Fitting a nanobody to a helix-turn-helix protein

How do you grip a surface where greasy side chains, lysines and polar backbone sit side by side? The hydrophobic groups favor burial, while the charged and polar ones need new partners if their water is taken away. That is the problem posed by this patch of helix and loop on an HTH cro/C1-type domain-containing protein from Clostridia.

The target sequence is: MKNRIAEYRKKAGMSQDQLSKKIGISRPYLSDIERGIKIPGAIIVKKICNILKTNFEALFFTEDVHYSEHILLKTAGRER

The starting binder is a nanobody of 124 residues: QVKLEESGGGSVQTGGSLRLTCAASGRISEDMDFGWFRQAPGKEREFVSGINWGFPFTGYADSVKGRFTISRDNAKNTVDLQMNSLKPEDTAIYYCAAGDEGHDMSDEKYYAYWGQGTQVTVSS

Predicted complex (target, then binder):
Amino acid sequence: MKNRIAEYRKKAGMSQDQLSKKIGISRPYLSDIERGIKIPGAIIVKKICNILKTNFEALFFTEDVHYSEHILLKTAGRER
Amino acid sequence: QVKLEESGGGSVQTGGSLRLTCAASGRISEDMDFGWFRQAPGKEREFVSGINWGFPFTGYADSVKGRFTISRDNAKNTVDLQMNSLKPEDTAIYYCAAGDEGHDMSDEKYYAYWGQGTQVTVSS
């Protein structure tokens, strides 16, 4: 499961240890979530969104993220 | 309390498709995860796919990615598993499960409610 949790965590100035403690999970489990190895349940997803002050869509790319980025490039014209 | 009933199991040939439906009744929370698990003879039960009831968040075991699609219908209180490109190793009893205290969508210990299971058999 690809996600941007580590990106948002670092922008918030948090270590994995700090974030995992705020969520109430182990640091190794948070690391597995960030790496896409483990799939968090709804309760954990809600806590991550609340703590990082963002929403589900910002953290978790859908199967269509690649298409959305491709479409944006087409719509905005050729930038590079 | 939540009650779960699976349907749609059966026998198909390799390369075939089946659609499983999990009908849920009772009090369903937006914090619930629904999961499909399967158990082949002589093996431990394993996670197949899961979905949040309130979020468009889905998960898949690596072995079924790209072949299986999970979906939900909040109006009908159903969770479906579309299974395409079926292989003999997909032969198992498939269980629908639900839980509202989960930390890990793929860990069966976080699922308090279970259906009776439906048999899927894929022949060569």
């Amino acid at each position: 499961m690809k996600n941007r949790i580590a990106e948002y965590r670092k922008k918030a100035g948090m270590s994995q240890d700090q974030l995992s403690k705020k969520i109430g999970i182990s640091r190794p489990y948070l690391s597995d979530i960030e790496r896409g190895i483990k799939i968090p349940g709804a309760i954990i997803v809600k806590k991550i969104c609340n703590i990082l002050k963002t929403n589900f869509e910002a953290l978790f790319f859908t199967e269509d993220v690649h298409y959305s980025e491709h479409i944006l490039l087409k719509t905005a014209g050729r930038e590079r | 309390q939540v009650k779960l009933e699976e349907s749609g199991g059966g026998s198909v040939q390799t390369g075939g498709s089946l659609r499983l439906t999990c009908a849920a009744s009772g009090r369903i929370s937006e914090d619930m995860d629904f999961g499909w698990f399967r158990q082949a003879p002589g093996k431990e039960r394993e996670f197949v796919s899961g979905i949040n009831w309130g979020f468009p968040f889905t998960g898949y075991a690596d072995s079924v990615k790209g072949r299986f699609t999970i979906s939900r219908d909040n109006a009908k209180n159903t969770v479906d598993l579309q299974m395409n490109s079926l292989k003999p190793e997909d032969t198992a009893i498939y269980y629908c499960a639900a839980g509202d205290e989960g930390h890990d969508m793929s860990d069966e210990k976080y699922y308090a409610y279970w259906g009776q299971g439906t048999q899927v058999t894929v022949s060569s």

Every structure and every change in binding here comes from computation, not measurement. Residues are numbered sequentially along each chain, without an antibody numbering scheme. All mutations are in the binder, and each mutant is compared with the template, meaning the best design so far.

Is N52W/D104Y/M105F a help, a hindrance or neither? A large hindrance, by prediction. In the starting binder, N52 in CDR2 rests on target A42. In CDR3, D104 only grazes the target, while M105 lies against target I39 and pairs with its backbone. The mutant cannot be placed with confidence. Three new aromatic rings may crowd the interface, but none can be singled out.

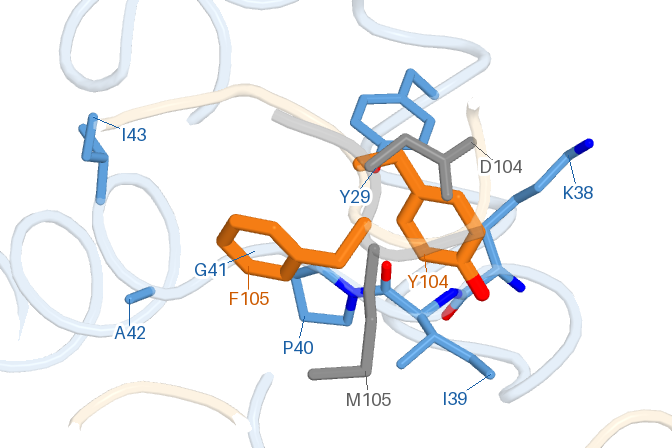
D104Y/M105F is overlaid on the earlier pose near target Y29, K38 and I39, with old side chains gray, new ones orange and target residues blue. These views use one predicted model apiece and draw its polar contacts as dashes; the discussion ignores those that don't recur across predictions.

Does F57R outperform the template? No, it is predicted to underperform. The binder's F57, in CDR2, nestles among target M1, I39, P40, V45, F56 and F60. Arginine yields no reliable model of the complex, plausibly because it brings a charge into a hydrophobic pocket with nothing to offset it.

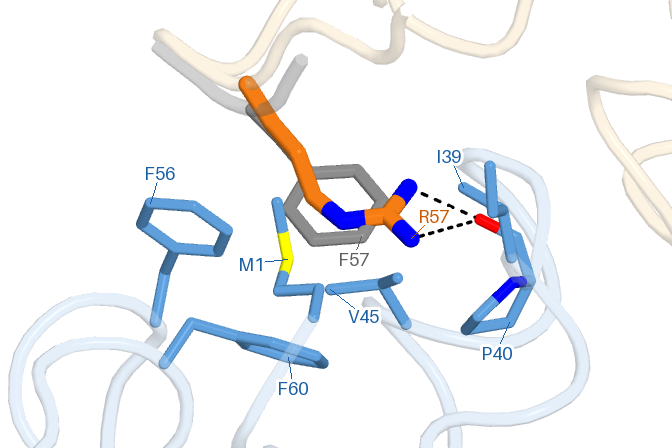
F57R is shown among target M1, I39, P40, V45, F56 and F60.

Does D33F/F57M gain or lose affinity? It loses a great deal of predicted affinity. The binder's D33, in CDR1, sits against target G41 and A42 and hydrogen bonds to the A42 backbone, which a phenylalanine side chain cannot do. Methionine keeps binder position 57 greasy but gives up the ring. Either loss could matter, and the mutant's placement is too uncertain to say which.

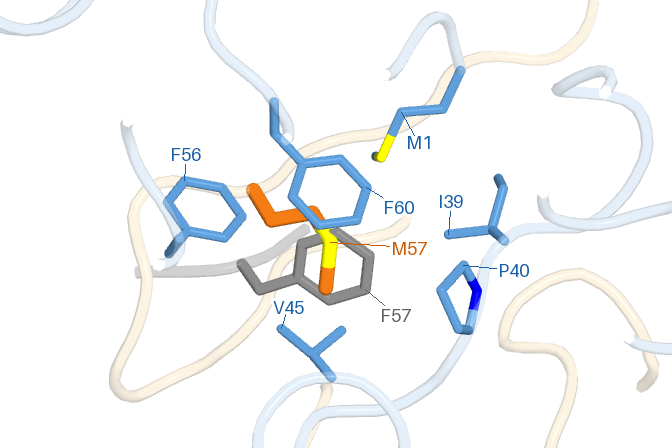
F57M is shown with target M1, I39, P40, V45, F56 and F60.

If we can only afford mutants that improve binding, does D31E qualify? It doesn't; predicted binding is flat. The binder's D31, in CDR1, forms a salt bridge with target K46, and the longer glutamate forms the same one. The starting design remains the template.

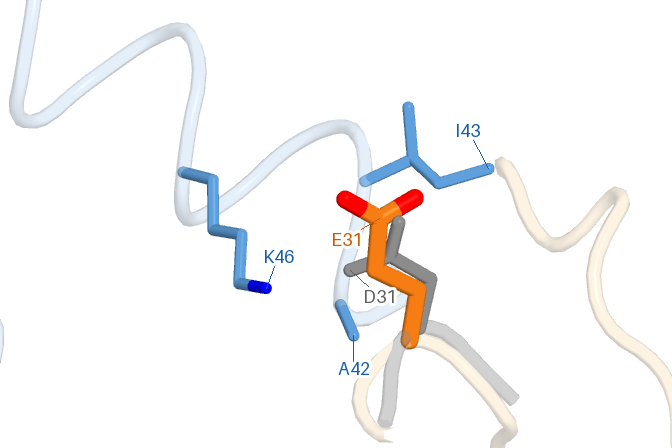
D31E is shown beside target A42, I43 and K46.

Does P56H/G59D cost us anything? Yes, computed binding falls. In the binder's CDR2, P56 leans on target F56, and G59 brushes target M1 and I39. No dependable structure emerges for the mutant. Replacing a proline and a glycine could reshape the loop, and the aspartate may put a charge near hydrophobic side chains.

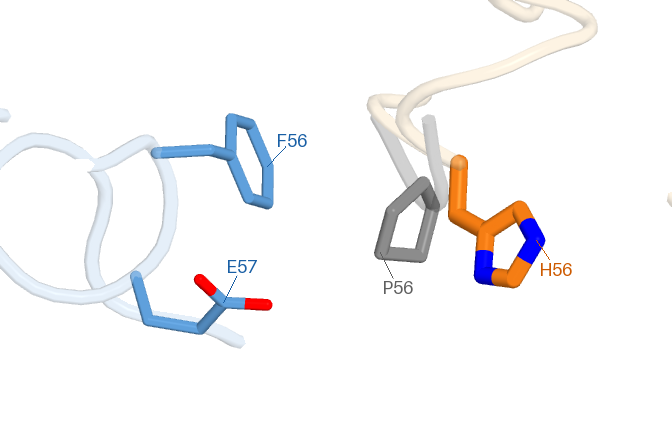
P56H is overlaid on the earlier pose beside target F56 and E57.

True or false: N52G changes binding very little? False; predicted binding improves greatly. The binder's asparagine rests on target A42, whereas glycine hardly reaches it. The gains appear elsewhere, as binder D31 meets target I43 and binder F55 extends to target C49. Removing the asparagine may let the neighboring loops settle against the target's helix. The N52G mutant becomes the template.

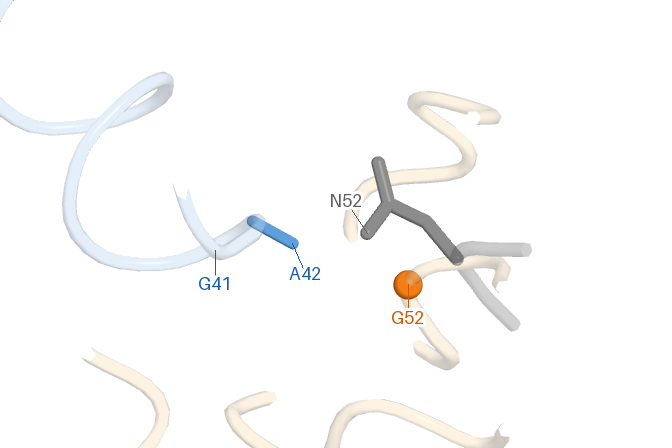
N52G is shown next to target G41 and A42.

What is the verdict on D31V/G52N: help, hindrance or neither? A severe hindrance to modelled binding. Valine replaces the binder aspartate lying on target I43, and asparagine returns beside target A42. The resulting pose is uncertain. Undoing the helpful glycine probably contributes, but valine's share is unknown.

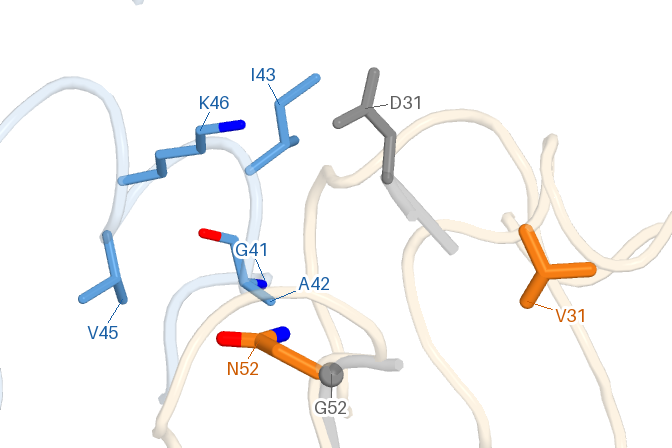
D31V/G52N is overlaid on the earlier pose near target A42, I43 and K46.

Does D33N/F55M/F57N bind better than the template? No, it is predicted to bind far worse. In the template, CDR2's F55 spreads across target A42, V45, K46, C49 and F56, next to binder F57 in its pocket. The mutant removes both rings and neutralizes the binder aspartate that bonds to the target's A42 backbone. It finds no convincing fit, perhaps because so much hydrophobic surface is gone.

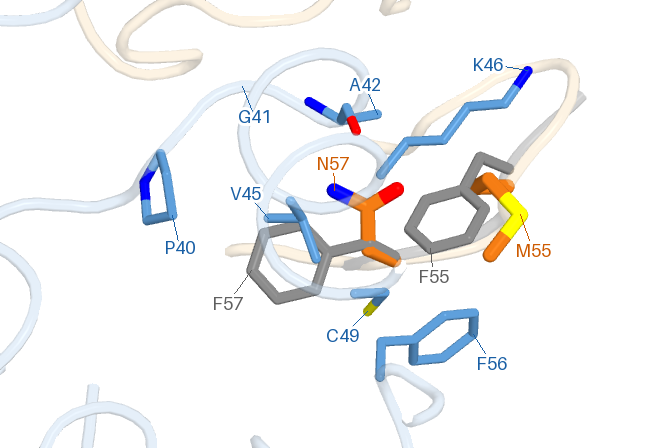
F55M/F57N is overlaid on the earlier pose near target P40, V45, C49 and F56.

Which way does affinity move with G52V/M105Y? Sharply down, the prediction says. Valine adds a branched side chain where binder G52 skims target A42, and tyrosine puts a rigid ring where the flexible M105 lies along target I39. Without a trustworthy structure for the mutant, the contacts cannot apportion the loss.

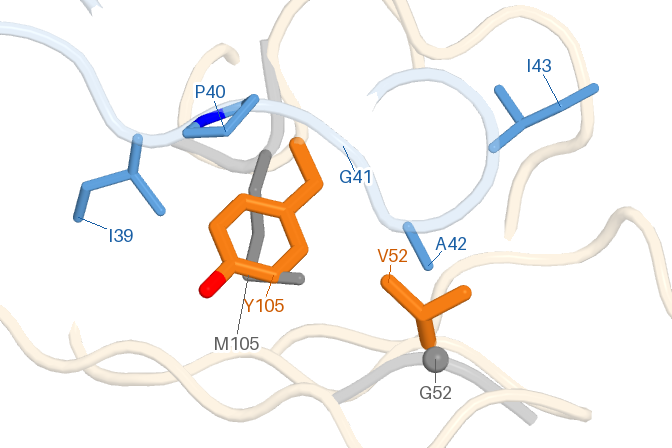
G52V/M105Y is overlaid on the earlier pose near target I39, G41 and A42.

On a budget reserved for better binders, does F55G/F57L/S106I make the cut? It doesn't; predicted binding drops steeply. Glycine strips away the binder ring covering the target's helix, leucine replaces the ring in the pocket, and isoleucine enlarges a CDR3 serine that just reaches target I39. No clear pose results. The missing aromatics are a reasonable suspect, though the mutations are not separated.

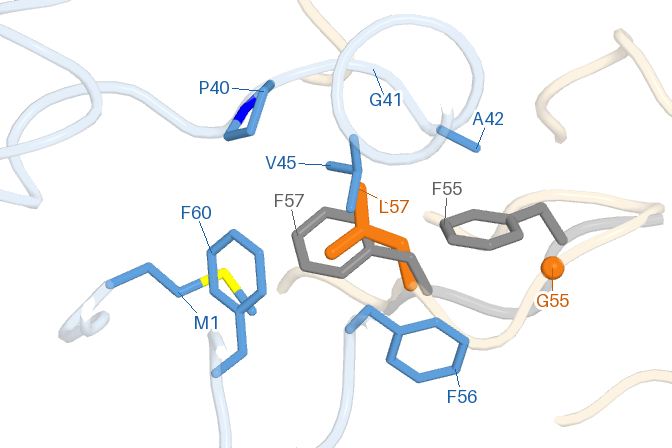
F55G/F57L is overlaid on the earlier pose near target M1, V45, F56 and F60.

Is there a price for G52V/F57I/H103I? Yes, a heavy one in predicted binding. In CDR3, the binder's H103 rests on target Y29, and its backbone hydrogen bonds to Y29 and to the backbone of target G41. The mutant puts beta-branched side chains there, beside target A42 and in the hydrophobic pocket. Its binding geometry is unresolved, so a poor match of shapes is only a guess.

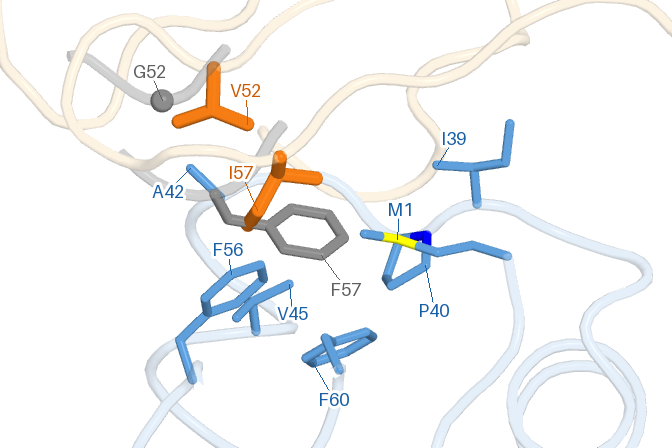
G52V/F57I is shown with target I39, A42, V45, F56 and F60.

Is it true that F55V/H103S leaves binding much as it is? No, predicted binding deteriorates. Binder V55 keeps target F56 but lets go of A42, V45, K46 and C49. Binder S103 retains the backbone hydrogen bonds and leans on target I44 in place of Y29. The binder also shifts, bringing its framework F47 onto target I39. The shrunken footprint at position 55 seems the likelier cause, though it is not tested alone.

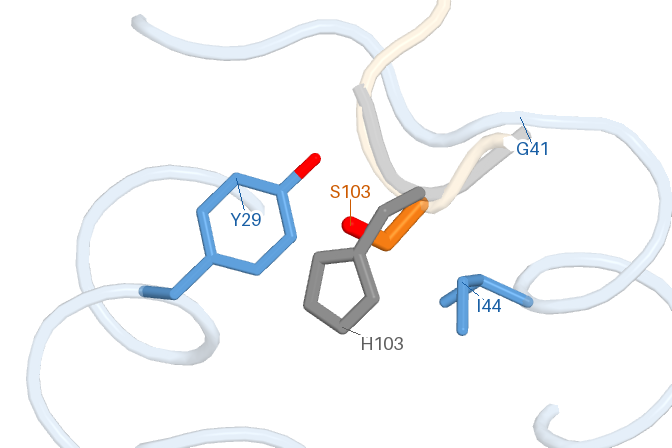
H103S is shown near target Y29, G41 and I44, with the old binder overlaid on the new pose.

Would M105T help, hinder or do neither? It is expected to hinder badly. The binder's methionine lies against target I39 while their backbones share a hydrogen bond. With threonine, the complex can no longer be modelled with confidence. A short, branched, polar side chain may fail to cover I39, and the backbone pairing may depend on that support.

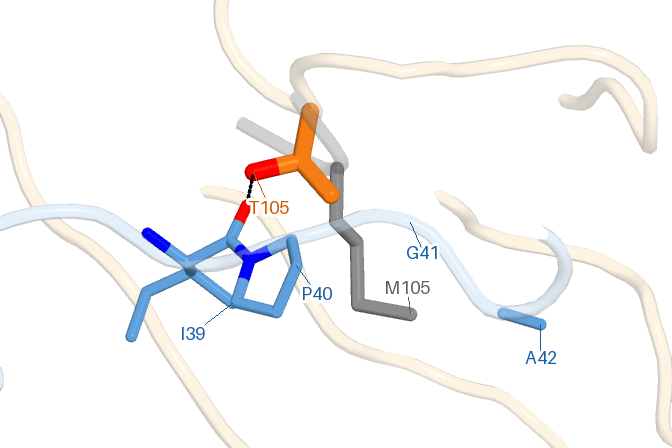
M105T is shown beside target I39, P40, G41 and A42.

Can D31E/G52T/E101G outperform the template? Yes, it is predicted to bind better. In CDR3, binder E101 has no lasting contact with the target, but G101 hydrogen bonds through its backbone to the backbones of target A42 and I43. Glycine's flexibility may allow that close approach. Binder T52 rests on target A42, and E31 stays on target I43.

Elsewhere, binder F47 meets target I39 and binder D104 settles against target Y29 and K38, while binder F55 loses target C49. The new backbone bonds are an appealing explanation, but the credit belongs to the set, and all three mutations enter the template.

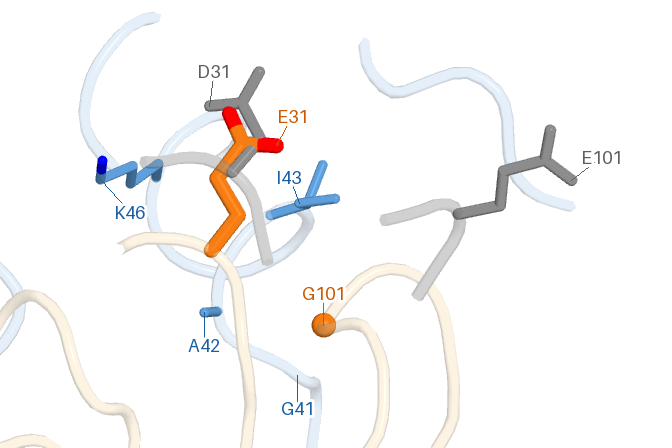
D31E/E101G is shown with target G41, A42, I43 and K46.

Is affinity gained or lost with G102K/S106D? Gained, according to the prediction. Both of these CDR3 positions start with only glancing contacts. Now binder K102 lies against target I43, and binder D106 rests on target I39 and hydrogen bonds to its backbone. Between them, binder D104 gains a hydrogen bond to target Y29, and its contact with target K38 becomes a salt bridge. The loop appears to satisfy more of the target's polar groups, and the pair is carried forward together.

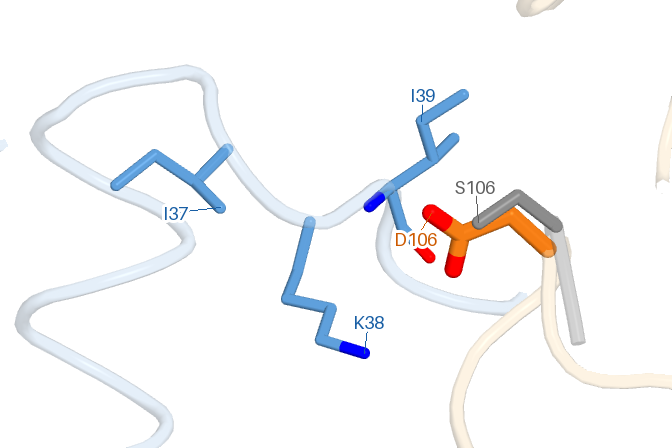
S106D is shown beside target I37, K38 and I39.

If only improvements are worth paying for, does F55L/M105V qualify? It doesn't; computed binding goes far down. Leucine replaces the binder ring spanning target A42, V45, K46 and F56, and valine shortens the side chain on target I39. The mutant has no well-defined pose. Valine resembles threonine in shape, so this may echo M105T, although the lost ring could also contribute.

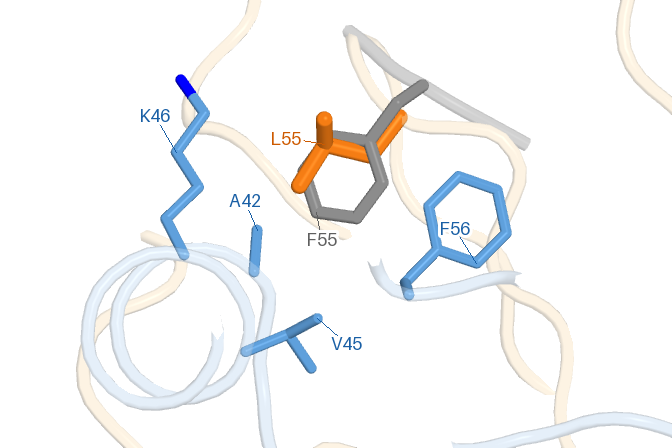
F55L is overlaid on the earlier pose near target A42, V45, K46 and F56.

Do we give up any binding with D104S? No, predicted binding holds. The binder's serine keeps the aspartate's hydrogen bonds and close contact with target Y29 but loses the salt bridge to target K38. That charge pair apparently adds little, perhaps because water competes for it. The template keeps D104.

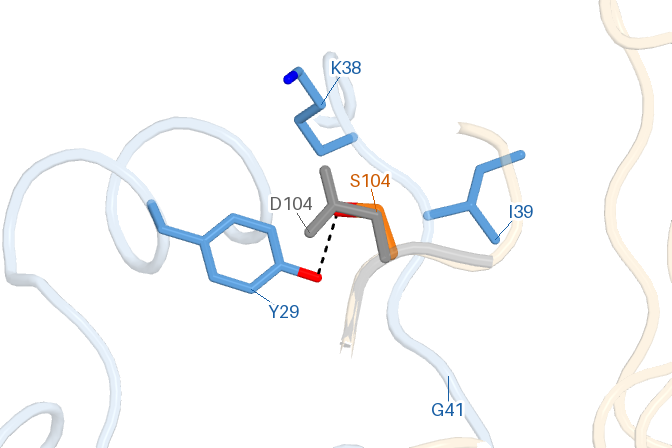
D104S is shown with target Y29, K38, I39 and G41.

True or false: D104W makes little difference to binding? True, as predicted. The binder's tryptophan keeps the backbone hydrogen bond to target Y29, gives up the aspartate's side-chain hydrogen bond and salt bridge, and spreads over target Y29, I33, K38, I39 and P40. Binder D106 takes over the pairing with target K38. Gains and losses seem to cancel, and the template is unchanged.

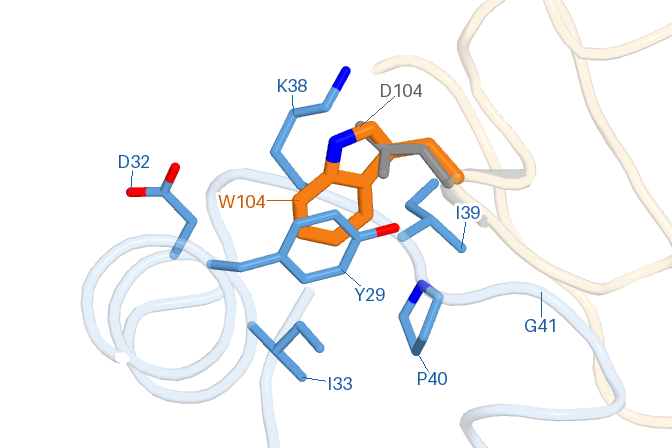
D104W is shown among target Y29, I33, K38, I39 and P40.

The best design overall carries D31E/N52T/E101G/G102K/S106D. It is predicted to bind far better than the start, and its interface is modelled with confidence.

Its sequence is: QVKLEESGGGSVQTGGSLRLTCAASGRISEEMDFGWFRQAPGKEREFVSGITWGFPFTGYADSVKGRFTISRDNAKNTVDLQMNSLKPEDTAIYYCAAGDGKHDMDDEKYYAYWGQGTQVTVSS

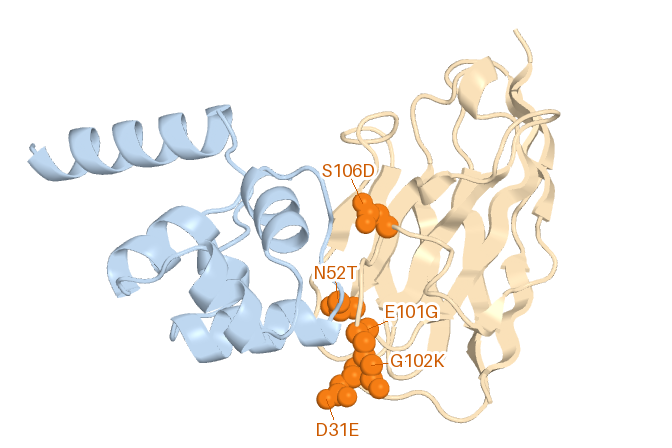
The final complex is shown with the target pale blue, the binder pale orange and the side chains that differ from the start as orange spheres.

So what does this target want from a binder? The predictions favor a hydrophobic CDR2, with F57 in the pocket lined by target M1, I39, P40, V45, F56 and F60, F55 across the neighboring helix, and P56 against target F56. They also favor hydrogen bonds to the target's backbone from I39 to I43, supplied by the main chain of binder G101, H103 and M105 and by the side chains of D33 and D106. Methionine's long, flexible side chain suits target I39, and binder E31 and K102 both rest on target I43.

At binder position 52, the predictions strongly prefer glycine to asparagine, and threonine works in the company of E31 and G101. Position 104 is forgiving, accepting aspartate, serine or tryptophan about equally. The clearest things to avoid are arginine at 57 and threonine at 105, each of which lowers predicted binding on its own. More broadly, every mutant that replaces binder D33, F55, P56, F57, H103 or M105 is predicted to fare worse, mostly in combination with other mutations, so those residues are the safest to keep.